Substitutions in a nanobody designed against the methyltransferase RsmD

The starting design was a 122-residue nanobody (VHH) modelled against the C-terminal strands and loops of RsmD, the bacterial enzyme that methylates guanine 966 of 16S rRNA. Every structure and every verdict on binding here was computed, not measured.

Target sequence: MRIIAGELRGRRLHRLEGKQTRPTSDRLRETIFNILSFRTRQAVVLDLFAGTGAMAIEALSRGAESAVLVDDSAQAISLIIQNIRAFSLEKKTRVQKWDIAQNLNFLRHDRPLFNLVFMDPPYNRNMIGPTLHHLLQSASLAAQACIVVEHSVLEPICFDHPEFELYDQRTYGKTKVSFLSFNPSWPLGHDQA

Starting design: EVQLVESGGGLVQPGGSLRLSCAASGFFFSYSSLSWVRQAPGKGLEWIGRIFSNGKAKYNPSLESLVTISRDNSKNTLYLQMNSLRAEDTATYYCARAIPWVPPTSWDSFYWGQGTTVTVSS

The predicted pose of the binder on its target:
């Protein structure tokens, strides 16, 4: 597993011993960031279910301003910290061990608001809808925030919050990536009458 | 490519009713919100309302009693029902969708249809 573009291009991530970087994971990350294009510049990133931190670190390499990386696994948190130190990203990052399934209340006062969110929840555990609900309740998202959801083809994108809109979806074997936009209101005075 | 095509405009007498349609393609209509906007001759754009993916709508308070926005997700079609029409409702009517990730700081931040013209005249 390696950083594909930006300031950290070609650098390798630490991973659990005995595991190898799967080519599909690097290829999928490249595709996601090609679709995101220049939207990573100065982004305020939230990486939910962060794992190794690859998504947030790739965004930072491509010019993101900051990232908050969240995982409920102590093993994942240790690995994220190791990678953050290896790349000298401490000043741009905050690492939080948190049970995302319960809530995201620790984000309620986070500033600046997040405009780029990555979600890679465990597949087929019905986590997408509840996590989007927790994001909405946290009041931590900027208007027009992009939410990138990695999920199984067996778990269709479905959510009850019309503030989230689906604008792109790609399929890569058994994996789908859905690109949502957070549109709670139009800030133009016209929508407010 | 996002496409929005309005239809159903025409000449109608005062007090009449009219239903406009907007055929949509090139995006995930069922997961998107859309708006109706109008422009009377010589005037600026006036927002009519926004309908969310769940079918709930928010209206310009000055028009709320005159209009109903609905959608048919199986046909990718947005509707505007107008009742008790008056001469001041003469306008070109547009459907519009905010461009994803573009800050909506001006009407330039929207996809637009070509519009359909409604003339209310005796």
């Amino acid at each position: 597993m390696r950083i594909i573009a930006g300031e950290l291009r070609g650098r390798r991530l630490h991973r659990l011993e005995g595991k190898q970087t799967r080519p599909t994971s690097d290829r999928l990350r490249e595709t996601i960031f090609n679709i995101l294009s220049f939207r990573t510049r100065q982004a305020v990133v939230l990486d939910l279910f962060a794992g190794t931190g690859a998504m947030a670190i790739e965004a930072l390499s491509r010019g993101a301003e900051s990232a908050v990386l969240v995982d409920d696994s102590a093993q994942a948190i240790s690995l994220i910290i190791q990678n953050i130190r290896a790349f000298s990203l401490e000043k741009k990052t905050r690492v939080q061990k948190w049970d995302i399934a319960q809530n995201l209340n620790f984000l309620r006062h986070d500033r600046p608001l997040f405009n780029l969110v990555f979600m890679d929840p465990p597949y087929n555990r019905n986590m997408i809808g509840p996590t989007l609900h927790h994001l909405l309740q946290s009041a931590s998202l900027a208007a027009q925030a992009c939410i990138v959801v990695e999920h199984s083809v067996l778990e269709p994108i479905c959510f009850d919050h019309p503030e989230f809109e689906l604008y792109d979806q790609r399929t890569y074997g058994k994996t789908k990536v859905s690109f949502l936009s957070f549109n709670p209101s139009w800030p133009l005075g016209h929508d407010q009458a | 490519e996002v496409q929005l095509v309005e239809s159903g405009g025409g000449l109608v007498q005062p007090g009449g009713s009219l239903r406009l349609s907007c055929a949509a393609s090139g995006f995930f209509f069922s997961y998107s919100s859309l708006s109706w906007v109008r422009q009377a001759p010589g005037k600026g754009l006036e927002w009519i309302g926004r309908i969310f993916s769940n079918g709930k709508a928010k209206y310009n308070p000055s028009l709320e009693s005159l209009v109903t926005i609905s959608r048919d997700n199986s046909k990718n079609t947005l509707y505007l029902q107008m009742n008790s029409l008056r001469a001041e409702d003469t306008a070109t009517y547009y459907c519009a969708r905010a461009i994803p990730w573009v800050p909506p700081t001006s009407w330039d931040s929207f996809y637009w249809g070509q519009g359909t013209t409604v003339t209310v005249s005796s």

Numbering is sequential along each chain and follows no antibody scheme. In the binder's CDR1, Phe28 and Tyr31 lay along the target strand around Leu166, while Ser33 hydrogen-bonded to target Glu165. In CDR2, Arg50 formed salt bridges with target Glu165 and Asp191, and Phe52 and Asn54 rested against target Pro162. Pro100 and Trp101 of CDR3 met target Tyr167, and binder Ser35, Arg50, Ala98 and Phe110 gathered around target Trp186.

Each trial made one substitution in the parent sequence, meaning the best design up to that point, and was compared with it.

1. Within the binder, the N54Y change sharply decreased predicted affinity for the target. Asn54 had sat against Pro162 in a target loop, but with tyrosine the nanobody could no longer be placed reliably. The ring may have been too bulky for this spot, though there were no trustworthy new contacts to check. Asn54 stayed.

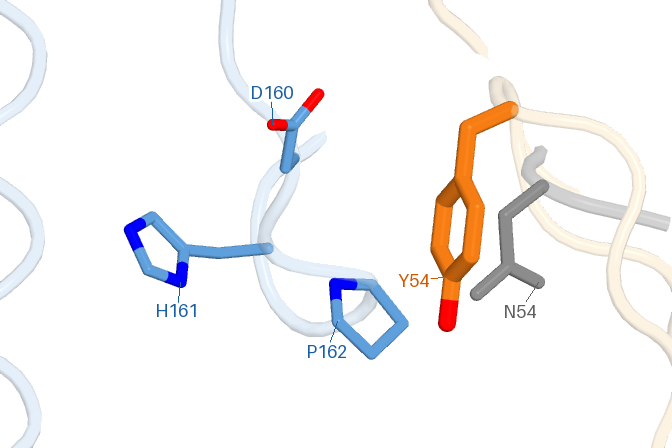
N54Y near target Asp160, His161 and Pro162, with the old side chain in gray, the new one in orange and target residues in blue. In every panel, a dashed line is a polar contact in that particular model; the description keeps to bonds found in a majority of the models.

2. When it came to P100L in CDR3, predicted binding got worse. Leucine kept proline's contact with target Tyr167 and also reached Ser181, while binder Trp47 traded target Asp191 for Trp186. Proline restricts the backbone, so its hold on the loop's shape may have been worth more than the added reach. Pro100 was kept.

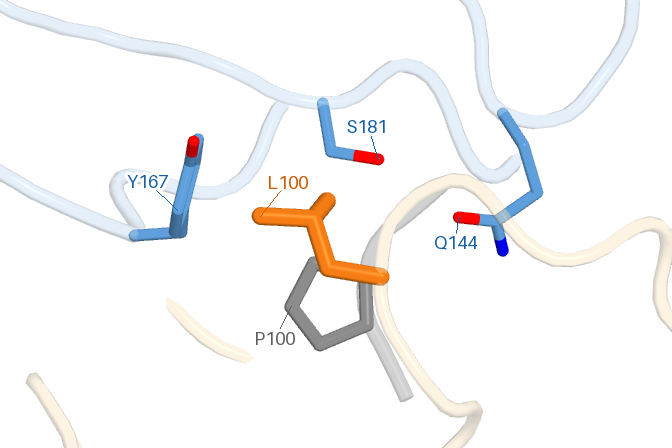
P100L with target Gln144, Tyr167 and Ser181.

3. With Y31F in CDR1, the binder was predicted to grip the target about the same. Phenylalanine preserved the contacts with target Phe159 and Leu166, including the backbone-to-backbone hydrogen bond with Leu166. The hydrogen bond to the backbone of target Ile157 disappeared, as did some contacts made by binder Ala98 and Trp101. This suggested that the ring mattered more than its hydroxyl. The parent sequence was unchanged.

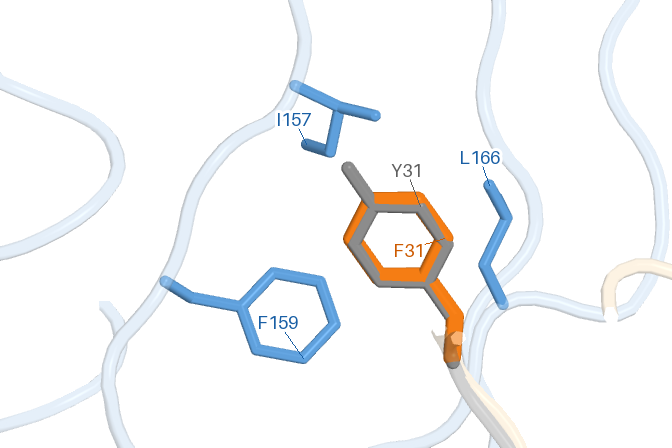
Y31F beside target Ile157, Phe159 and Leu166.

4. Taken on its own, S32N in CDR1 appeared binding-neutral in the prediction. Serine had only grazed target Glu165 and Leu166. Asparagine made a hydrogen bond to the Leu166 backbone, and binder Tyr31 settled against target Ile157. A polar group gives up bonds to water when it bonds to a partner, which could explain the lack of a net gain. The substitution was not carried forward.

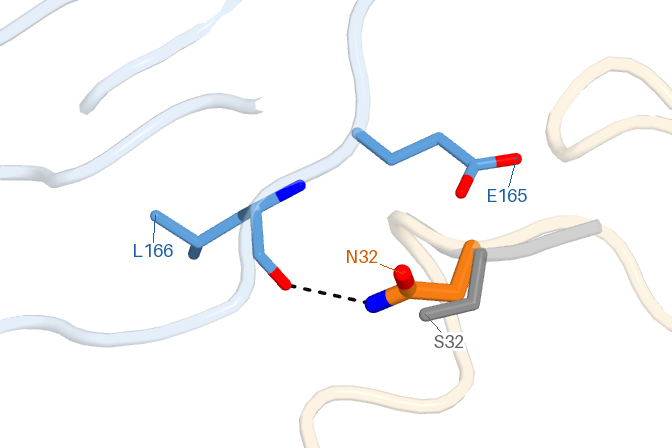
S32N next to target Glu165 and Leu166.

5. The N54L change in CDR2 greatly decreased the binder's predicted affinity. As with tyrosine, replacing the asparagine beside target Pro162 left no dependable model of the complex. Leucine is much closer to asparagine in size, so bulk alone seemed an incomplete explanation. Both results fitted a need for asparagine's compact polar side chain or its ease in tight turns, and Asn54 remained.

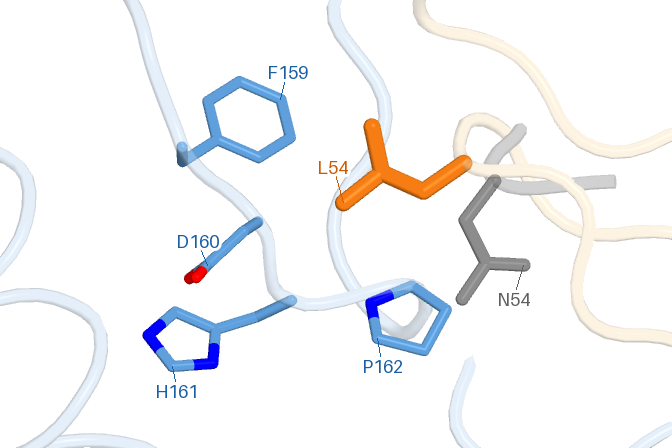
N54L with target Phe159, Asp160, His161 and Pro162.

6. As for S53F in CDR2, modelled binding got better. Serine had scarcely reached target Pro162, whereas phenylalanine spread across Phe159, Asp160, His161 and Pro162. Covering this loop with a broad nonpolar ring apparently outweighed the losses elsewhere: binder Tyr31 gave up its hydrogen bond to target Ile157, and binder Trp101 lost touch with target Leu36 and Cys146. S53F entered the parent sequence.

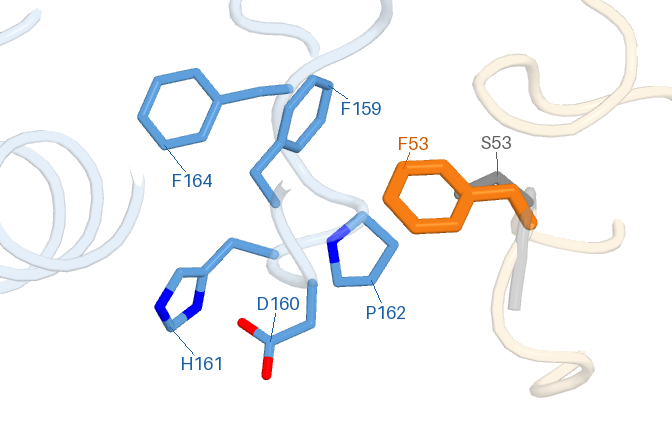
S53F with target Phe159, Asp160, His161, Pro162 and Phe164.

7. With Y31H, the binder was expected to grip the target worse. Histidine still met target Phe159 and Leu166 and kept the backbone hydrogen bond, although binder Phe28 lost contact with target Gln169. Since phenylalanine had been tolerated here, the likely problem was a smaller, more polar ring facing hydrophobic side chains. Tyr31 was retained.

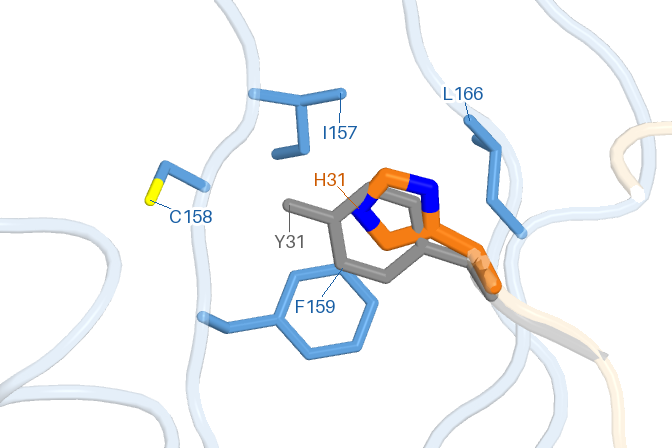
Y31H near target Ile157, Cys158, Phe159 and Leu166.

8. By itself, F53I appeared to disfavor binding in the model. Isoleucine touched the same target stretch as phenylalanine, from Phe159 to Pro162, so the identity of the partners did not explain the drop. A flat aromatic face plausibly fitted that loop more closely than a branched aliphatic group could, while reaching farther than the original serine. Phe53 stayed.

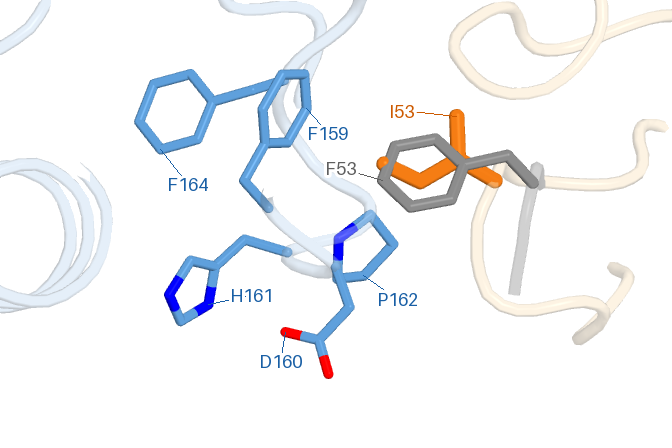
F53I alongside target Phe159, Asp160, His161, Pro162 and Phe164.

9. Within CDR1, the F28W change decreased computed affinity for the target. Tryptophan lay along target Leu166, Tyr167, Asp168 and Gln169, just as phenylalanine had, and binder Trp101 even gained contacts with target Cys146 and Phe179. The contacts offered no clear cause, though the larger ring may have sat less comfortably on the strand. The parent sequence kept Phe28.

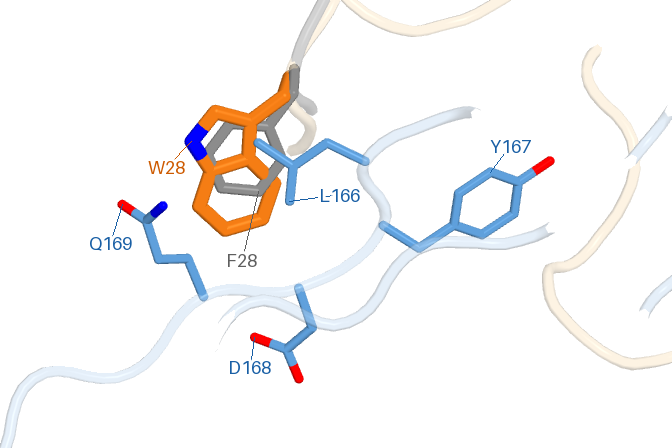
F28W with target Leu166, Tyr167, Asp168 and Gln169.

10. When it came to L34K in CDR1, predicted binding got much worse. Leu34 had made no consistent contact with the target, yet the lysine variant had no reliable bound arrangement. This position usually points into the core of an antibody domain, so a buried charge may have disturbed the support for CDR1. The substitution was dropped.

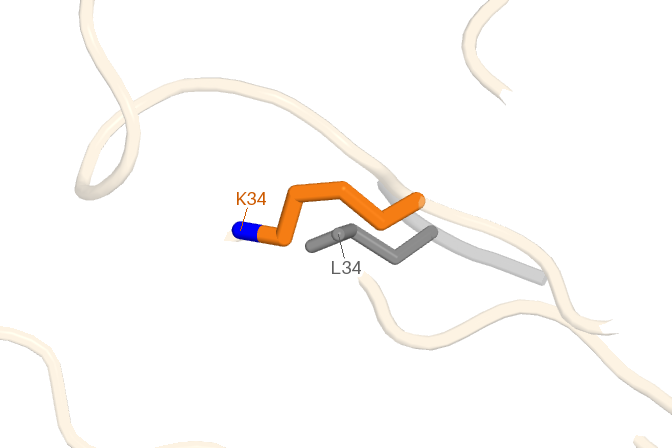
L34K, with no target residue close enough to be drawn.

11. With R97D at the base of CDR3, the binder was predicted to grip the target far worse. Arginine had only brushed target Leu166 and Tyr167, and with aspartate the binder's placement became uncertain. Such light contacts did not account for the loss. A short acidic side chain might have unsettled the loop or been repelled by nearby target Glu165 and Asp168. Arg97 was kept.

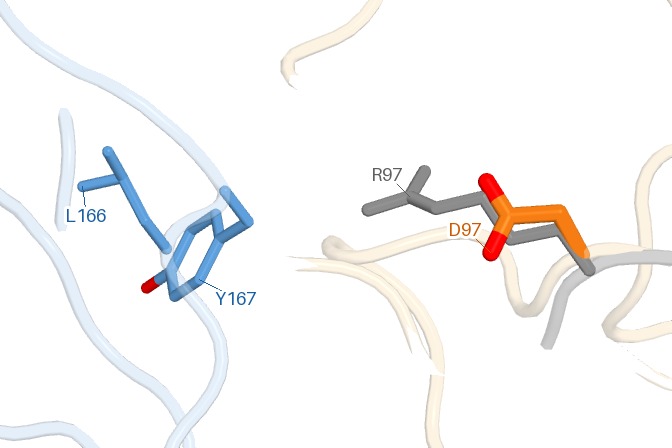
R97D, with the variant laid onto the earlier design's pose, beside target Leu166 and Tyr167.

12. Taken on its own, S106T in CDR3 appeared neutral for predicted binding. Serine and threonine both made only glancing contact with target Leu188, so the added methyl group probably had little to act on. The parent sequence kept Ser106.

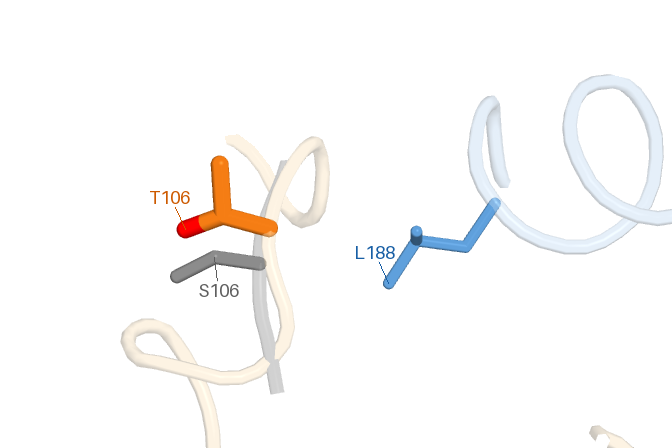
S106T near target Leu188.

13. The R50A change in CDR2 steeply decreased modelled affinity. In the parent sequence, arginine formed a salt bridge with target Glu165, hydrogen-bonded to the backbone of Asn183 and leaned on Trp186. Alanine touched Trp186 and Pro187 but could make neither polar interaction. Binder Phe52 gained contact with target Trp186 as binder Ser35 lost it, and binder Tyr31 regained its bond to target Ile157. These shifts apparently could not replace arginine's polar anchoring, and Arg50 stayed.

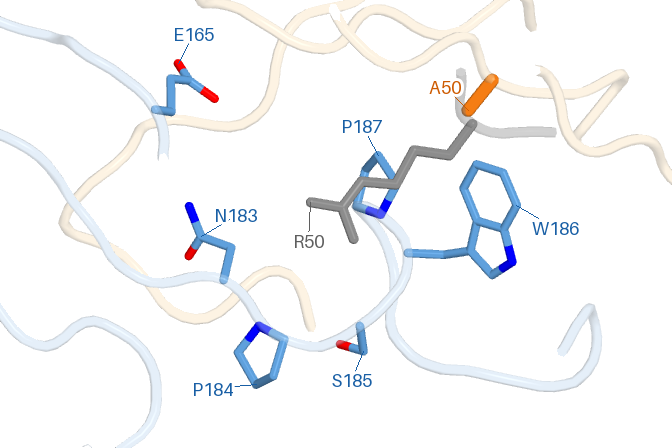
R50A with target Glu165, Asn183, Pro184, Ser185, Trp186 and Pro187.

14. As for P104L in CDR3, predicted binding got better. Proline had rested on target Trp186 in the parent sequence, whereas leucine lay against Gln144. Binder Arg97 also closed in on target Tyr167, the backbone of binder Ala98 hydrogen-bonded to that tyrosine, and binder Trp101 recovered target Cys146. Removing this proline may have let the whole loop seat itself better. P104L joined S53F in the parent sequence.

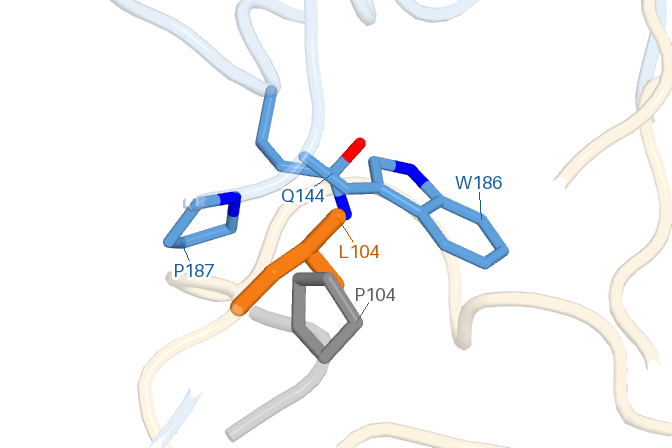
P104L with target Gln144, Trp186 and Pro187.

15. With I99R in CDR3, the binder was predicted to grip the target better. The backbone of Ile99 had hydrogen-bonded to target Gln144, while arginine lost that bond and merely skimmed Tyr167. The contacts therefore did not explain the gain. One possibility was that a flexible, charged side chain suited a partly exposed position better than a hydrophobic one. I99R was carried forward.

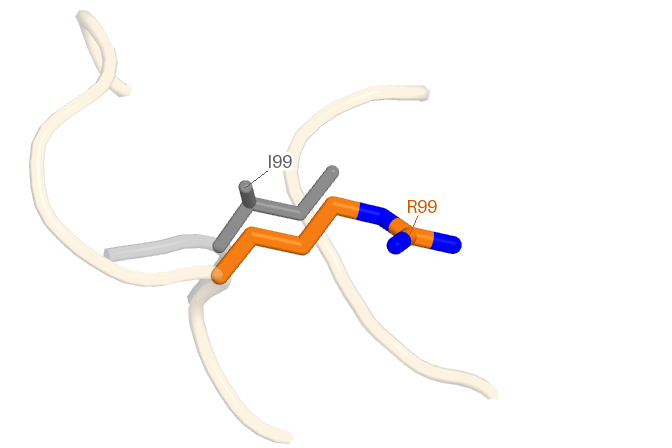
I99R, with no target residue near enough to be drawn.

16. By itself, R99F appeared to strongly disfavor binding in the prediction. Arginine had been only lightly in touch with target Tyr167, but phenylalanine left the complex without a credible arrangement. With arginine ahead of both isoleucine and phenylalanine, a preference for polarity or charge seemed reasonable, perhaps acting through the shape of CDR3. Arg99 remained.

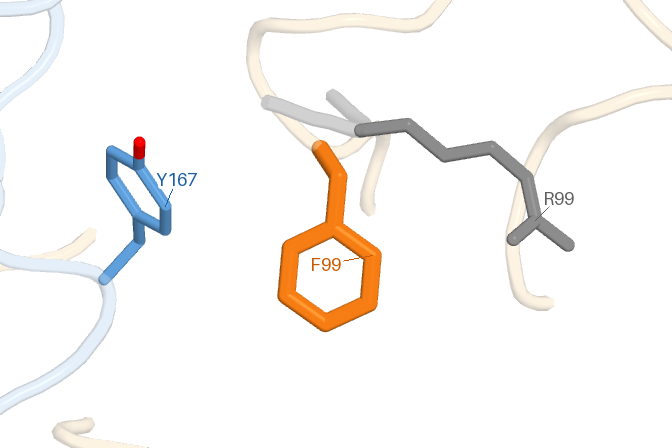
R99F beside target Tyr167.

17. Within CDR1, the F28L change greatly decreased predicted affinity. Leucine held on to target Leu166 and Asp168 but no longer reached Tyr167 or Gln169, and binder Phe53 lost target Asp160. Together with the tryptophan result, this suggested that the strand suited a flat ring of about phenylalanine's size. Phe28 was kept.

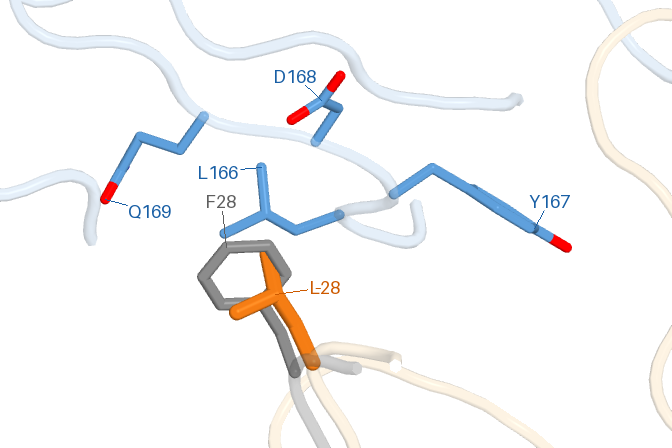
F28L with target Leu166, Tyr167, Asp168 and Gln169.

The best design overall carried S53F, I99R and P104L. It was predicted to bind far better than the starting design, and its interface was modelled with confidence.

Final design: EVQLVESGGGLVQPGGSLRLSCAASGFFFSYSSLSWVRQAPGKGLEWIGRIFFNGKAKYNPSLESLVTISRDNSKNTLYLQMNSLRAEDTATYYCARARPWVPLTSWDSFYWGQGTTVTVSS

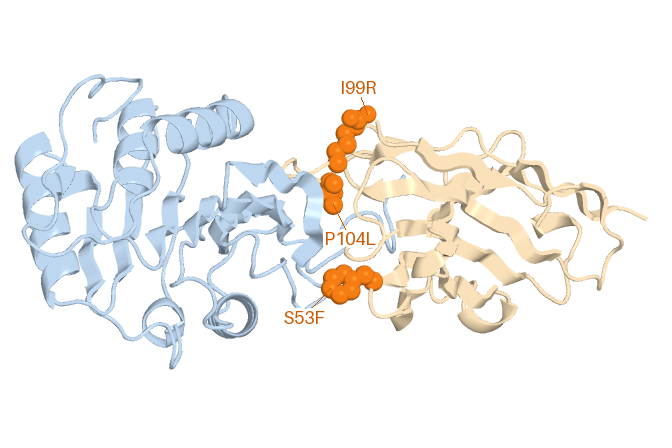
The whole final complex, with the target in pale blue, the binder in pale orange and the side chains that differ from the start as orange spheres.

Against this target, the predictions favored well-fitted aromatic rings over the stretch from Phe159 to Gln169. On the binder, that meant phenylalanine at 28 along the strand, tyrosine or phenylalanine at 31 against target Phe159 and Leu166, and phenylalanine at 53 across the target's Pro162 loop. They also favored binder Arg50 as a polar anchor to target Glu165 and Asn183, and binder Asn54 beside target Pro162. In CDR3, they preferred arginine at 97 and 99, proline at 100 against target Tyr167, and leucine at 104 against target Gln144. Binder Ser33, Trp101 and Phe110 stayed engaged with target Glu165, Tyr167 and Trp186 respectively, though no trial tested them.

The predictions argued against resizing the binder's ring at 28, placing a small polar ring at 31, giving up the ring at 53 or trimming Arg50. They also disfavored hydrophobic replacements at 54 and 99, lysine at 34 and aspartate at 97, even where the original residue had little or no contact with the target. Extra contacts or hydrogen bonds alone did not reliably improve predicted binding, which seemed to depend as much on side-chain shape and on support for the loops.